# Side-chain changes in a nanobody designed against a KH domain-containing protein

The target was a KH domain-containing protein from Periweissella: MNEEALKNLVCTIIKPLITKPNVMTVTLTESAANISCIVSVDSSDLGKLIGYGGTTIHAIRELIFSAHLSAGKKVYIEIEALKK

The starting binder was a nanobody, numbered sequentially along its chain: DVQLVESGGGVVQPGGSLRLSCVASGYPVSKFDTGWYRQAPGKEREKVAHIKFSGIISYADSAKGRFTISRDESKNTVYLQMNSLRPEDTAAYYCRARDPRLQVSYWGQGTLVTVSS

Predicted starting complex, target first:
């Protein structure tokens, strides 16, 4: 799975969970050991992505990790809230 | 909800000083990694200074020796003291707070700093 496919997977998982999908962005940066994925959402949607006790964001990370997107590289997912 | 409000920006002459403030609500600053970033017109946003929840501080090369980041937990505020300002420091300055346990980041709206004669 290439970087564009990873970006599409992240969007597919997250967009159904939020109310303002049109402002969502995904930025990927690849290094030798890691793929860094920064997901930017509206601040009103952040609680939906975190979930009770962090359960939702944990599940999202596990799904993406299970997709085995690159051999030997860890996918690191950061969520950021757009400022008001 | 975590919210960040920046203030202290303005217009100053070269060599002047400004103190930026980032007031946080909804979470104590002692538990976040907090940093100052800036974006000049037509340029990418860049880190200026950072203070981890542990107290470890780092600066971009452009800021070393001129800028000081600090944290006041009683006011839930992170500061950026900017001295010896230069025209190239002109930018919108943004506060970023990152929850290291959840790996979630929050941004403020920005405060404009203009250094010109």
């Amino acid at each position: 799975m290439n970087e564009e496919a990873l970006k599409n997977l992240v969007c597919t998982i997250i967009k159904p969970l939020i109310t303002k999908p049109n402002v969502m962005t995904v930025t990927l940066t690849e290094s030798a050991a890691n793929i860094s994925c920064i997901v930017s959402v509206d601040s009103s949607d952040l609680g939906k992505l975190i979930g009770y006790g962090g359960t939702t964001i944990h599940a999202i990370r596990e799904l993406i990790f299970s997709a085995h997107l690159s051999a030997g590289k860890k996918v690191y997912i950061e969520i950021e809230a757009l400022k008001k | 909800d975590v919210q960040l409000v920046e203030s202290g920006g303005g217009v100053v002459q070269p060599g002047g000083s400004l103190r930026l403030s980032c007031v946080a609500s909804g979470y104590p600053v002692s538990k976040f990694d907090t940093g100052w970033y800036r974006q000049a017109p037509g340029k990418e946003r860049e880190k200026v200074a950072h203070i981890k929840f542990s107290g470890i501080i780092s600066y971009a090369d452009s800021a070393k020796g001129r800028f000081t980041i600090s944290r006041d937990e009683s006011k839930n505020t992170v500061y950026l003291q900017m001295n010896s300002l230069r025209p190239e420091d002109t930018a919108a300055y943004y506060c970023r707070a990152r929850d290291p346990r959840l790996q979630v980041s929050y941004w403020g709206q920005g405060t404009l700093v203009t250094v010109s004669s």

All structures and binding outcomes described here were computed, and none was measured by experiment.

## Variant 1: Tyr106→Asn

According to the structural model, Tyr106→Asn left binding to the target essentially unaffected. Tyr106, in the binder's CDR3 loop, had rested against the target's Leu46 and Ala81, whereas the smaller, polar asparagine only grazed them. The ring therefore seemed to contribute little here. The starting design remained the running best.

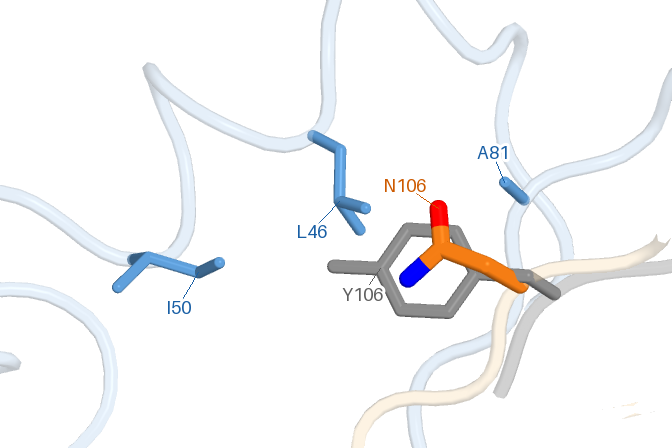
Tyr106→Asn is shown near Leu46, Ile50 and Ala81, with the old side chain in gray, the new one in orange and the target's residues in blue. These views use one predicted model apiece and draw its polar contacts as dashes; the text follows the consensus of the predictions, so the two can differ.

## Variant 2: Leu102→Asn/Ser105→Thr

Bearing Leu102→Asn/Ser105→Thr, the binder was predicted to bind far less strongly, and it could not be placed reliably on the target. In CDR3, Leu102 had touched the target's helical Ile50 and made a backbone hydrogen bond to its Arg61. Ser105 had lain against the target's Glu80 and paired, backbone to backbone, with Ile79 and Ala81. A polar amide beside isoleucine was a plausible liability, but either change could have been responsible. Both were discarded.

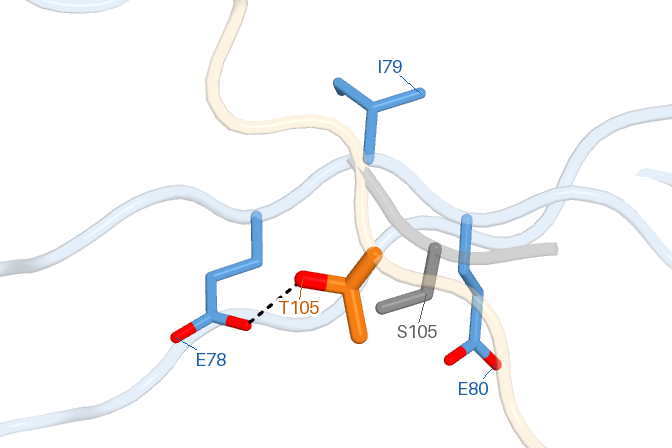
Ser105→Thr is shown with the target's Glu78, Ile79 and Glu80.

## Variant 3: Leu102→Ile

Following Leu102→Ile, the target was expected to be bound worse than by the running best. No dependable complex emerged, so the new contacts were unknown. Isoleucine is as hydrophobic as leucine but branches closer to the backbone, which suggested that shape mattered beside the target's Ile50. Leucine was retained.

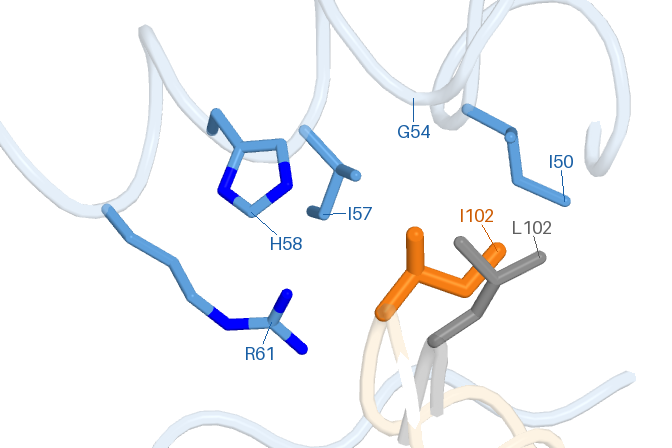
Leu102→Ile is shown with the target's Ile50, Gly54, Ile57, His58 and Arg61.

## Variant 4: Asp99→Asn/Gln103→Asn

The predicted interaction between the target and the Asp99→Asn/Gln103→Asn variant was about the same as for the running best. CDR3 position 99 made no lasting target contact with either residue. Gln103 had leaned on the target's Arg61 and Tyr76 while pairing with the Ile79 backbone. The shorter Asn103 kept that pairing, lay against Glu78, and made hydrogen bonds from its backbone to Arg61 and to the backbone of Ile77.

Elsewhere, the binder's Ser105 gained a hydrogen bond to the target's Glu78, while the binder's Arg98 lost its salt bridge to that residue. These polar gains and losses apparently balanced, and neither change was kept.

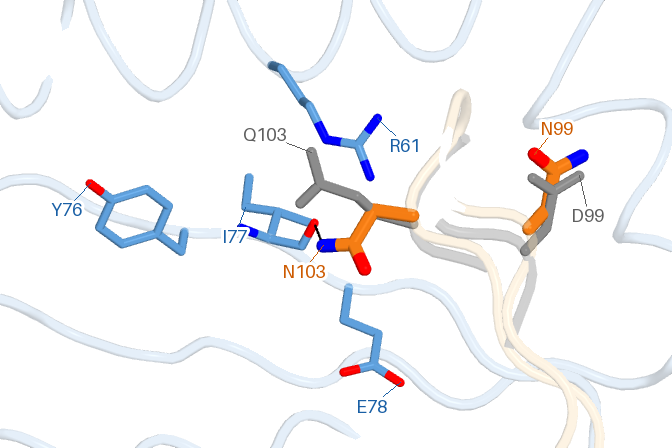
Asp99→Asn/Gln103→Asn is shown with the target's Arg61, Tyr76, Ile77 and Glu78.

## Variant 5: Gln103→Asn/Ser105→Ala

With Gln103→Asn/Ser105→Ala in place, the target was predicted to be engaged worse than by the running best, and the binding geometry became uncertain. Both original residues had paired with the target's strand at Ile79. In variant 4, Asn103 had been accompanied by a hydrogen bond from Ser105 to the target's Glu78, which an alanine side chain cannot make. That might explain the difference, although Asn99 was also absent here. The pair was dropped.

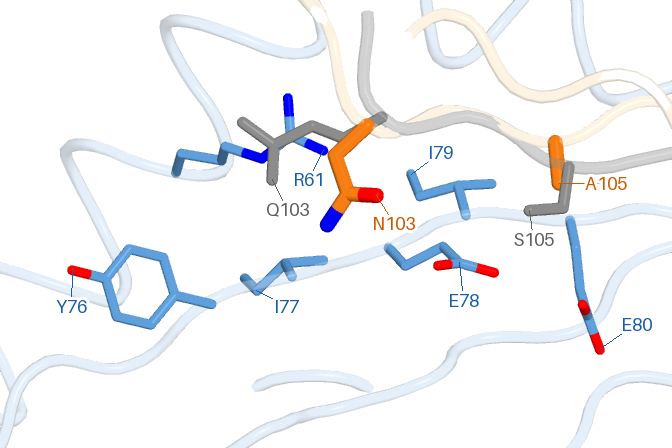
Gln103→Asn/Ser105→Ala is shown with the target's Arg61 and its residues Tyr76 to Glu80.

## Variant 6: Leu102→Gly/Tyr106→Met

When the binder carried Leu102→Gly/Tyr106→Met, its computed affinity fell steeply, and its position on the target was unresolved. Glycine removed the side chain that had covered the target's Ile50 and would also make the loop more flexible. Methionine replaced the ring beside the target's Leu46 and Ala81. Since position 106 had tolerated asparagine, glycine was the likelier cause, though it was not tested alone. The running best stood.

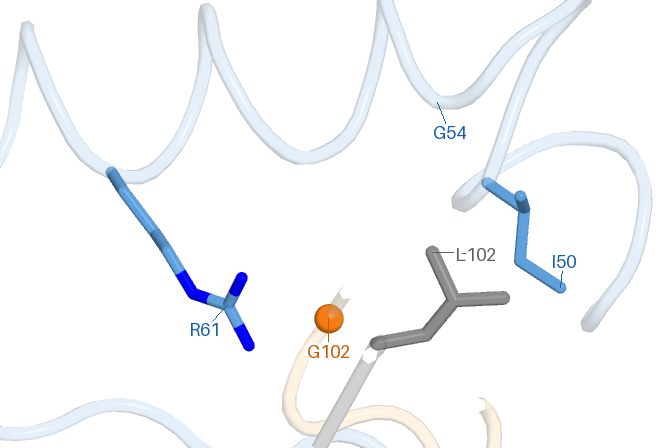
Leu102→Gly is shown with the target's Ile50, Gly54 and Arg61.

## Variant 7: Gln103→Tyr/Val104→Tyr

In the structural model, Gln103→Tyr/Val104→Tyr greatly decreased binding and left no trustworthy arrangement of the two proteins. The binder's Val104 had nestled among the target's Leu46, Ile50 and Ile79, a hydrophobic patch where helix meets strand. Tyrosine may have been too bulky for that site, but the second ring, replacing Gln103 beside the target's Arg61 and Tyr76, could also have interfered. Neither was carried forward.

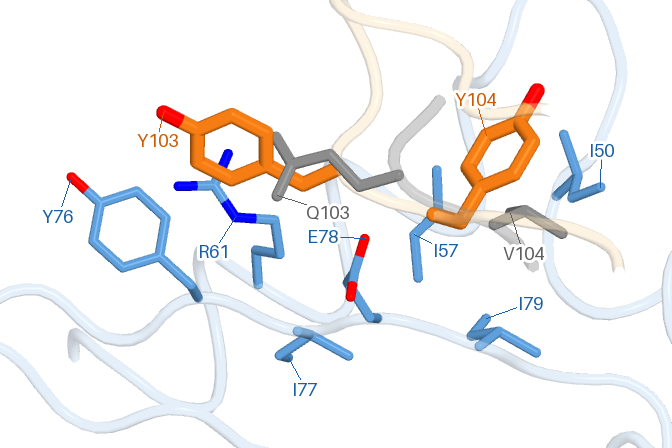
Gln103→Tyr/Val104→Tyr is shown with the target's Ile50, Ile57, Arg61 and Tyr76 to Ile79.

## Variant 8: Val104→Met

Bearing Val104→Met alone, the binder was predicted to bind much less strongly, again without a reliable placement. Methionine preserved hydrophobicity but added length and flexibility. The space among the target's Leu46, Ile50 and Ile79 thus appeared to need a compact side chain, consistent with the tyrosine result. Valine also favors the extended backbone that would let its neighbors pair with the target's strand. It stayed.

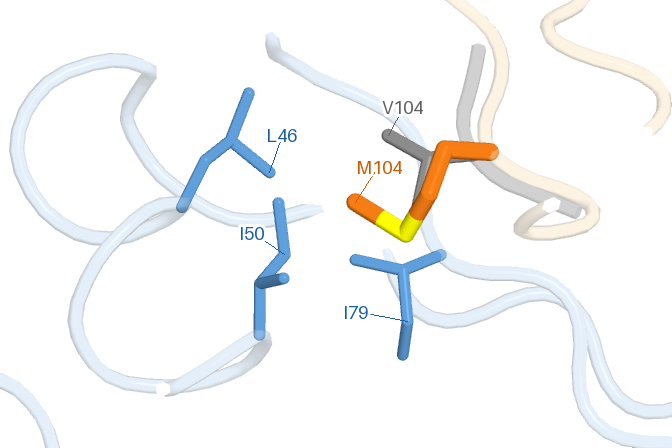
Val104→Met is shown with the target's Leu46, Ile50 and Ile79.

## Variant 9: Leu102→Tyr/Tyr106→Trp

Following Leu102→Tyr/Tyr106→Trp, the target was expected to be bound better than by the running best. Tyr102 preserved leucine's contact with the target's Ile50 and its backbone hydrogen bond to Arg61, and reached further to Gly53, Gly54 and Ile57. Glycines lack side chains, so they can offer a surface on which a flat ring lies closely. Trp106 touched the target's Leu46 and Ala81, as tyrosine had. This variant became the running best, with both changes carried forward.

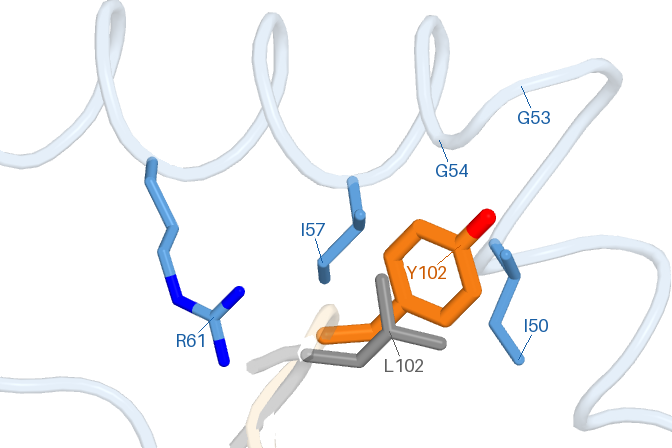
Leu102→Tyr is shown with the target's Ile50, Gly53, Gly54, Ile57 and Arg61.

## Variant 10: Trp106→Tyr

The modelled interaction between the target and the Trp106→Tyr variant was largely unaffected. Either ring lay against the target's Leu46 and Ala81. This reversion separated the two changes of variant 9: because the advantage survived without tryptophan, it could be attributed mainly to Tyr102. The running best kept Trp106.

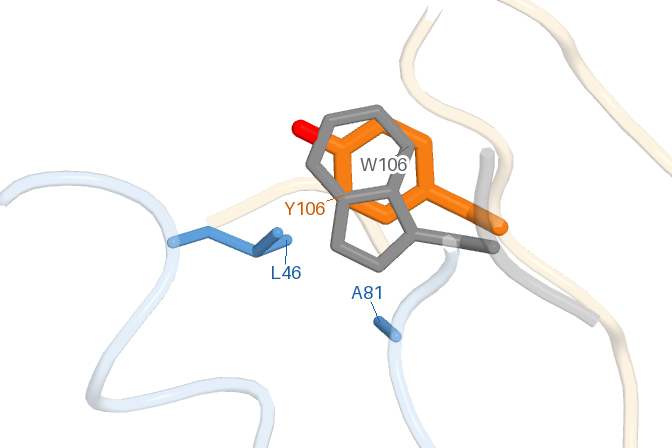
Trp106→Tyr is shown with the target's Leu46 and Ala81.

## Variant 11: Pro100→Val

With Pro100→Val in place, the target was predicted to be engaged about as well as by the running best. Neither residue at this CDR3 position made persistent contact with the target. Proline restricts the backbone, but the loop did not seem to depend on that restraint. The change was not adopted.

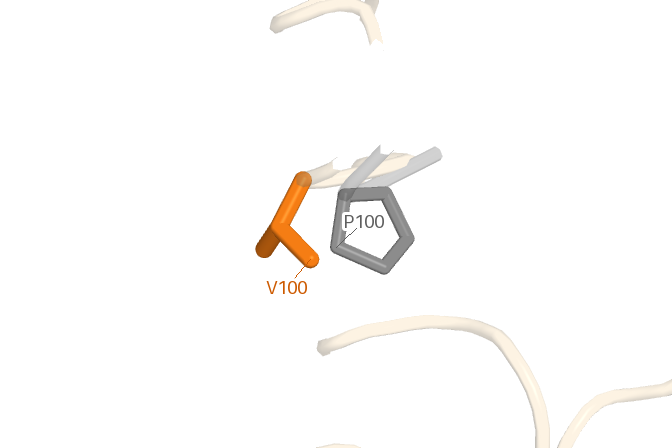
Pro100→Val is shown with no target residue close enough to be drawn.

## Variant 12: Phe32→Leu/Gln103→Arg

When the binder carried Phe32→Leu/Gln103→Arg, its computed affinity rose. Position 32, in CDR1, had no stable target contact before or after. Arg103 maintained glutamine's packing on the target's Arg61 and backbone pairing with Ile79, and added contact with Glu78, whose negative charge could suit arginine.

However, Arg103 also brought a positive charge near the target's Arg61, and the binder's framework-adjacent Arg96 lost its salt bridge to Glu78. The contacts did not clearly explain the gain, and neither change was tested alone. Both entered the new running best.

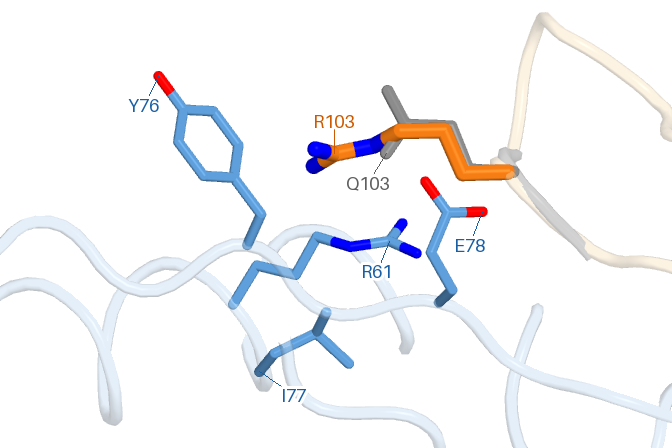
Gln103→Arg is shown with the target's Arg61, Tyr76, Ile77 and Glu78.

## Variant 13: Ser105→Phe

According to the structural model, Ser105→Phe greatly increased binding. In the running best, serine had contributed only backbone hydrogen bonds to the target's Ile79 and Ala81. Phenylalanine kept these and spread its ring over the target's strand residues Ile38, Glu78, Ile79 and Glu80. Although glutamates end in a charge, their carbon stems can pack against a ring. Burying those stems together with Ile38 probably supplied the gain. This variant became the running best.

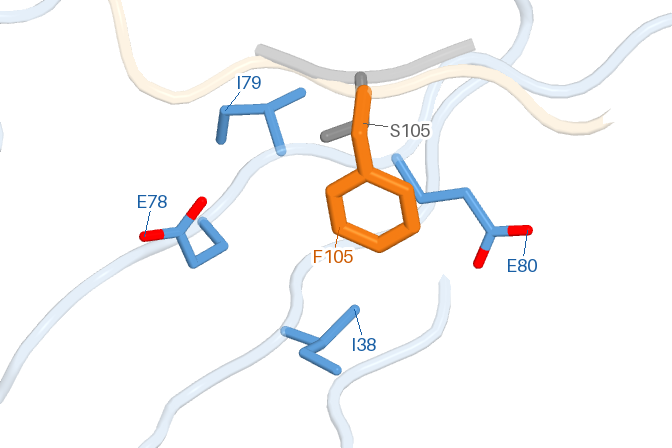
Ser105→Phe is shown with the target's Ile38, Glu78, Ile79 and Glu80.

## Variant 14: Phe105→Tyr/Trp106→Phe

Bearing Phe105→Tyr/Trp106→Phe, the binder was predicted to bind far less strongly. Tyr105 held the backbone pairing and still touched the target's Glu78, but lost its packing on Ile38, Ile79 and Glu80. Phe106 met the target's Leu46 and Ala81 as before. New framework contacts did not compensate: the binder's Trp107 packed against and hydrogen-bonded to the target's Glu80, and its Gln109 touched Lys83.

The added hydroxyl at position 105 may have displaced the ring from its nonpolar seat, although the paired changes left this unproven. Both were rejected.

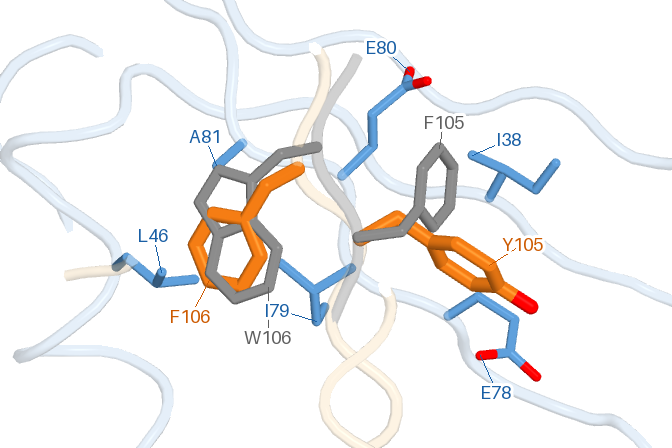
Phe105→Tyr/Trp106→Phe is shown with the target's Ile38, Leu46 and Glu78 to Ala81.

## Variant 15: Tyr102→Phe

Following Tyr102→Phe, the target was expected to be bound about as well as by the running best. In that design, Tyr102 covered the target's Ile50 and Gly54. Phenylalanine did the same, also touched Gly53, and kept the backbone hydrogen bond to Arg61. The ring, rather than its hydroxyl, appeared to be what mattered. Tyrosine was retained.

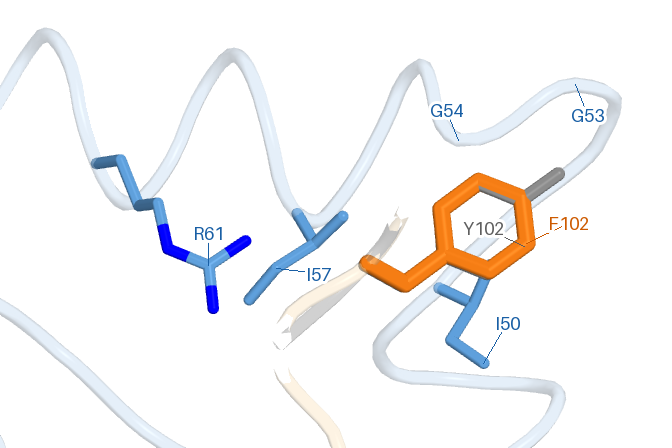
Tyr102→Phe is shown with the target's Ile50, Gly53, Gly54, Ile57 and Arg61.

## Variant 16: Arg98→Lys/Tyr102→Ala

The predicted interaction between the target and the Arg98→Lys/Tyr102→Ala variant suffered. Lys98, in CDR3, preserved the salt bridge to the target's Glu78. Ala102 kept the backbone hydrogen bond to Arg61 but no longer reached Ile50 or Gly54. That lost packing was the more plausible cause, though a contribution from lysine could not be excluded. Neither change was kept.

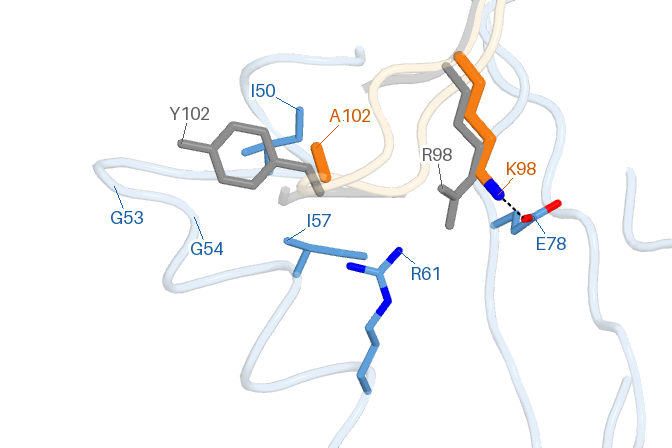
Arg98→Lys/Tyr102→Ala is shown with the target's Ile50, Gly53, Gly54, Ile57, Arg61 and Glu78.

## The resulting design

The overall best was variant 13, carrying Phe32→Leu/Leu102→Tyr/Gln103→Arg/Ser105→Phe/Tyr106→Trp. It was predicted to bind far better than the starting design, with a confidently modelled interface.

Its sequence was: DVQLVESGGGVVQPGGSLRLSCVASGYPVSKLDTGWYRQAPGKEREKVAHIKFSGIISYADSAKGRFTISRDESKNTVYLQMNSLRPEDTAAYYCRARDPRYRVFWWGQGTLVTVSS

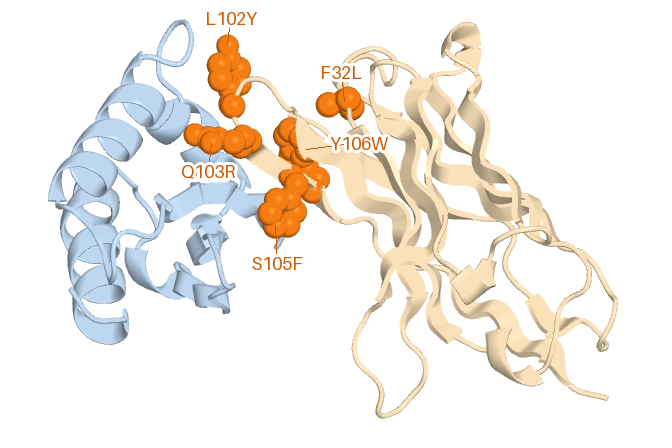
The whole final complex is shown with the target in pale blue, the binder in pale orange and the side chains that differ from the start as orange spheres.

## What the target asked of a binder

The predictions favored a CDR3 that paired its backbone with the target's Ile79 and Ala81 through positions 103 and 105, supported by well-fitted hydrophobic side chains. Position 102 was best served by tyrosine or phenylalanine over the target's Ile50 and Gly54, position 104 by compact valine among Leu46, Ile50 and Ile79, and position 105 by phenylalanine across Ile38 and Glu78 to Glu80.

Binder positions 98 and 103 held arginines near the target's Glu78, the former making a salt bridge, though neither was shown to be essential. Position 106 tolerated several side chains, and the changes tried at 99 and 100 made little apparent difference.

The predictions argued against longer or bulkier residues at 104 and against isoleucine at 102. Less certainly, because they were tried only in pairs, they also disfavored glycine, alanine or asparagine at 102 and tyrosine in place of phenylalanine at 105.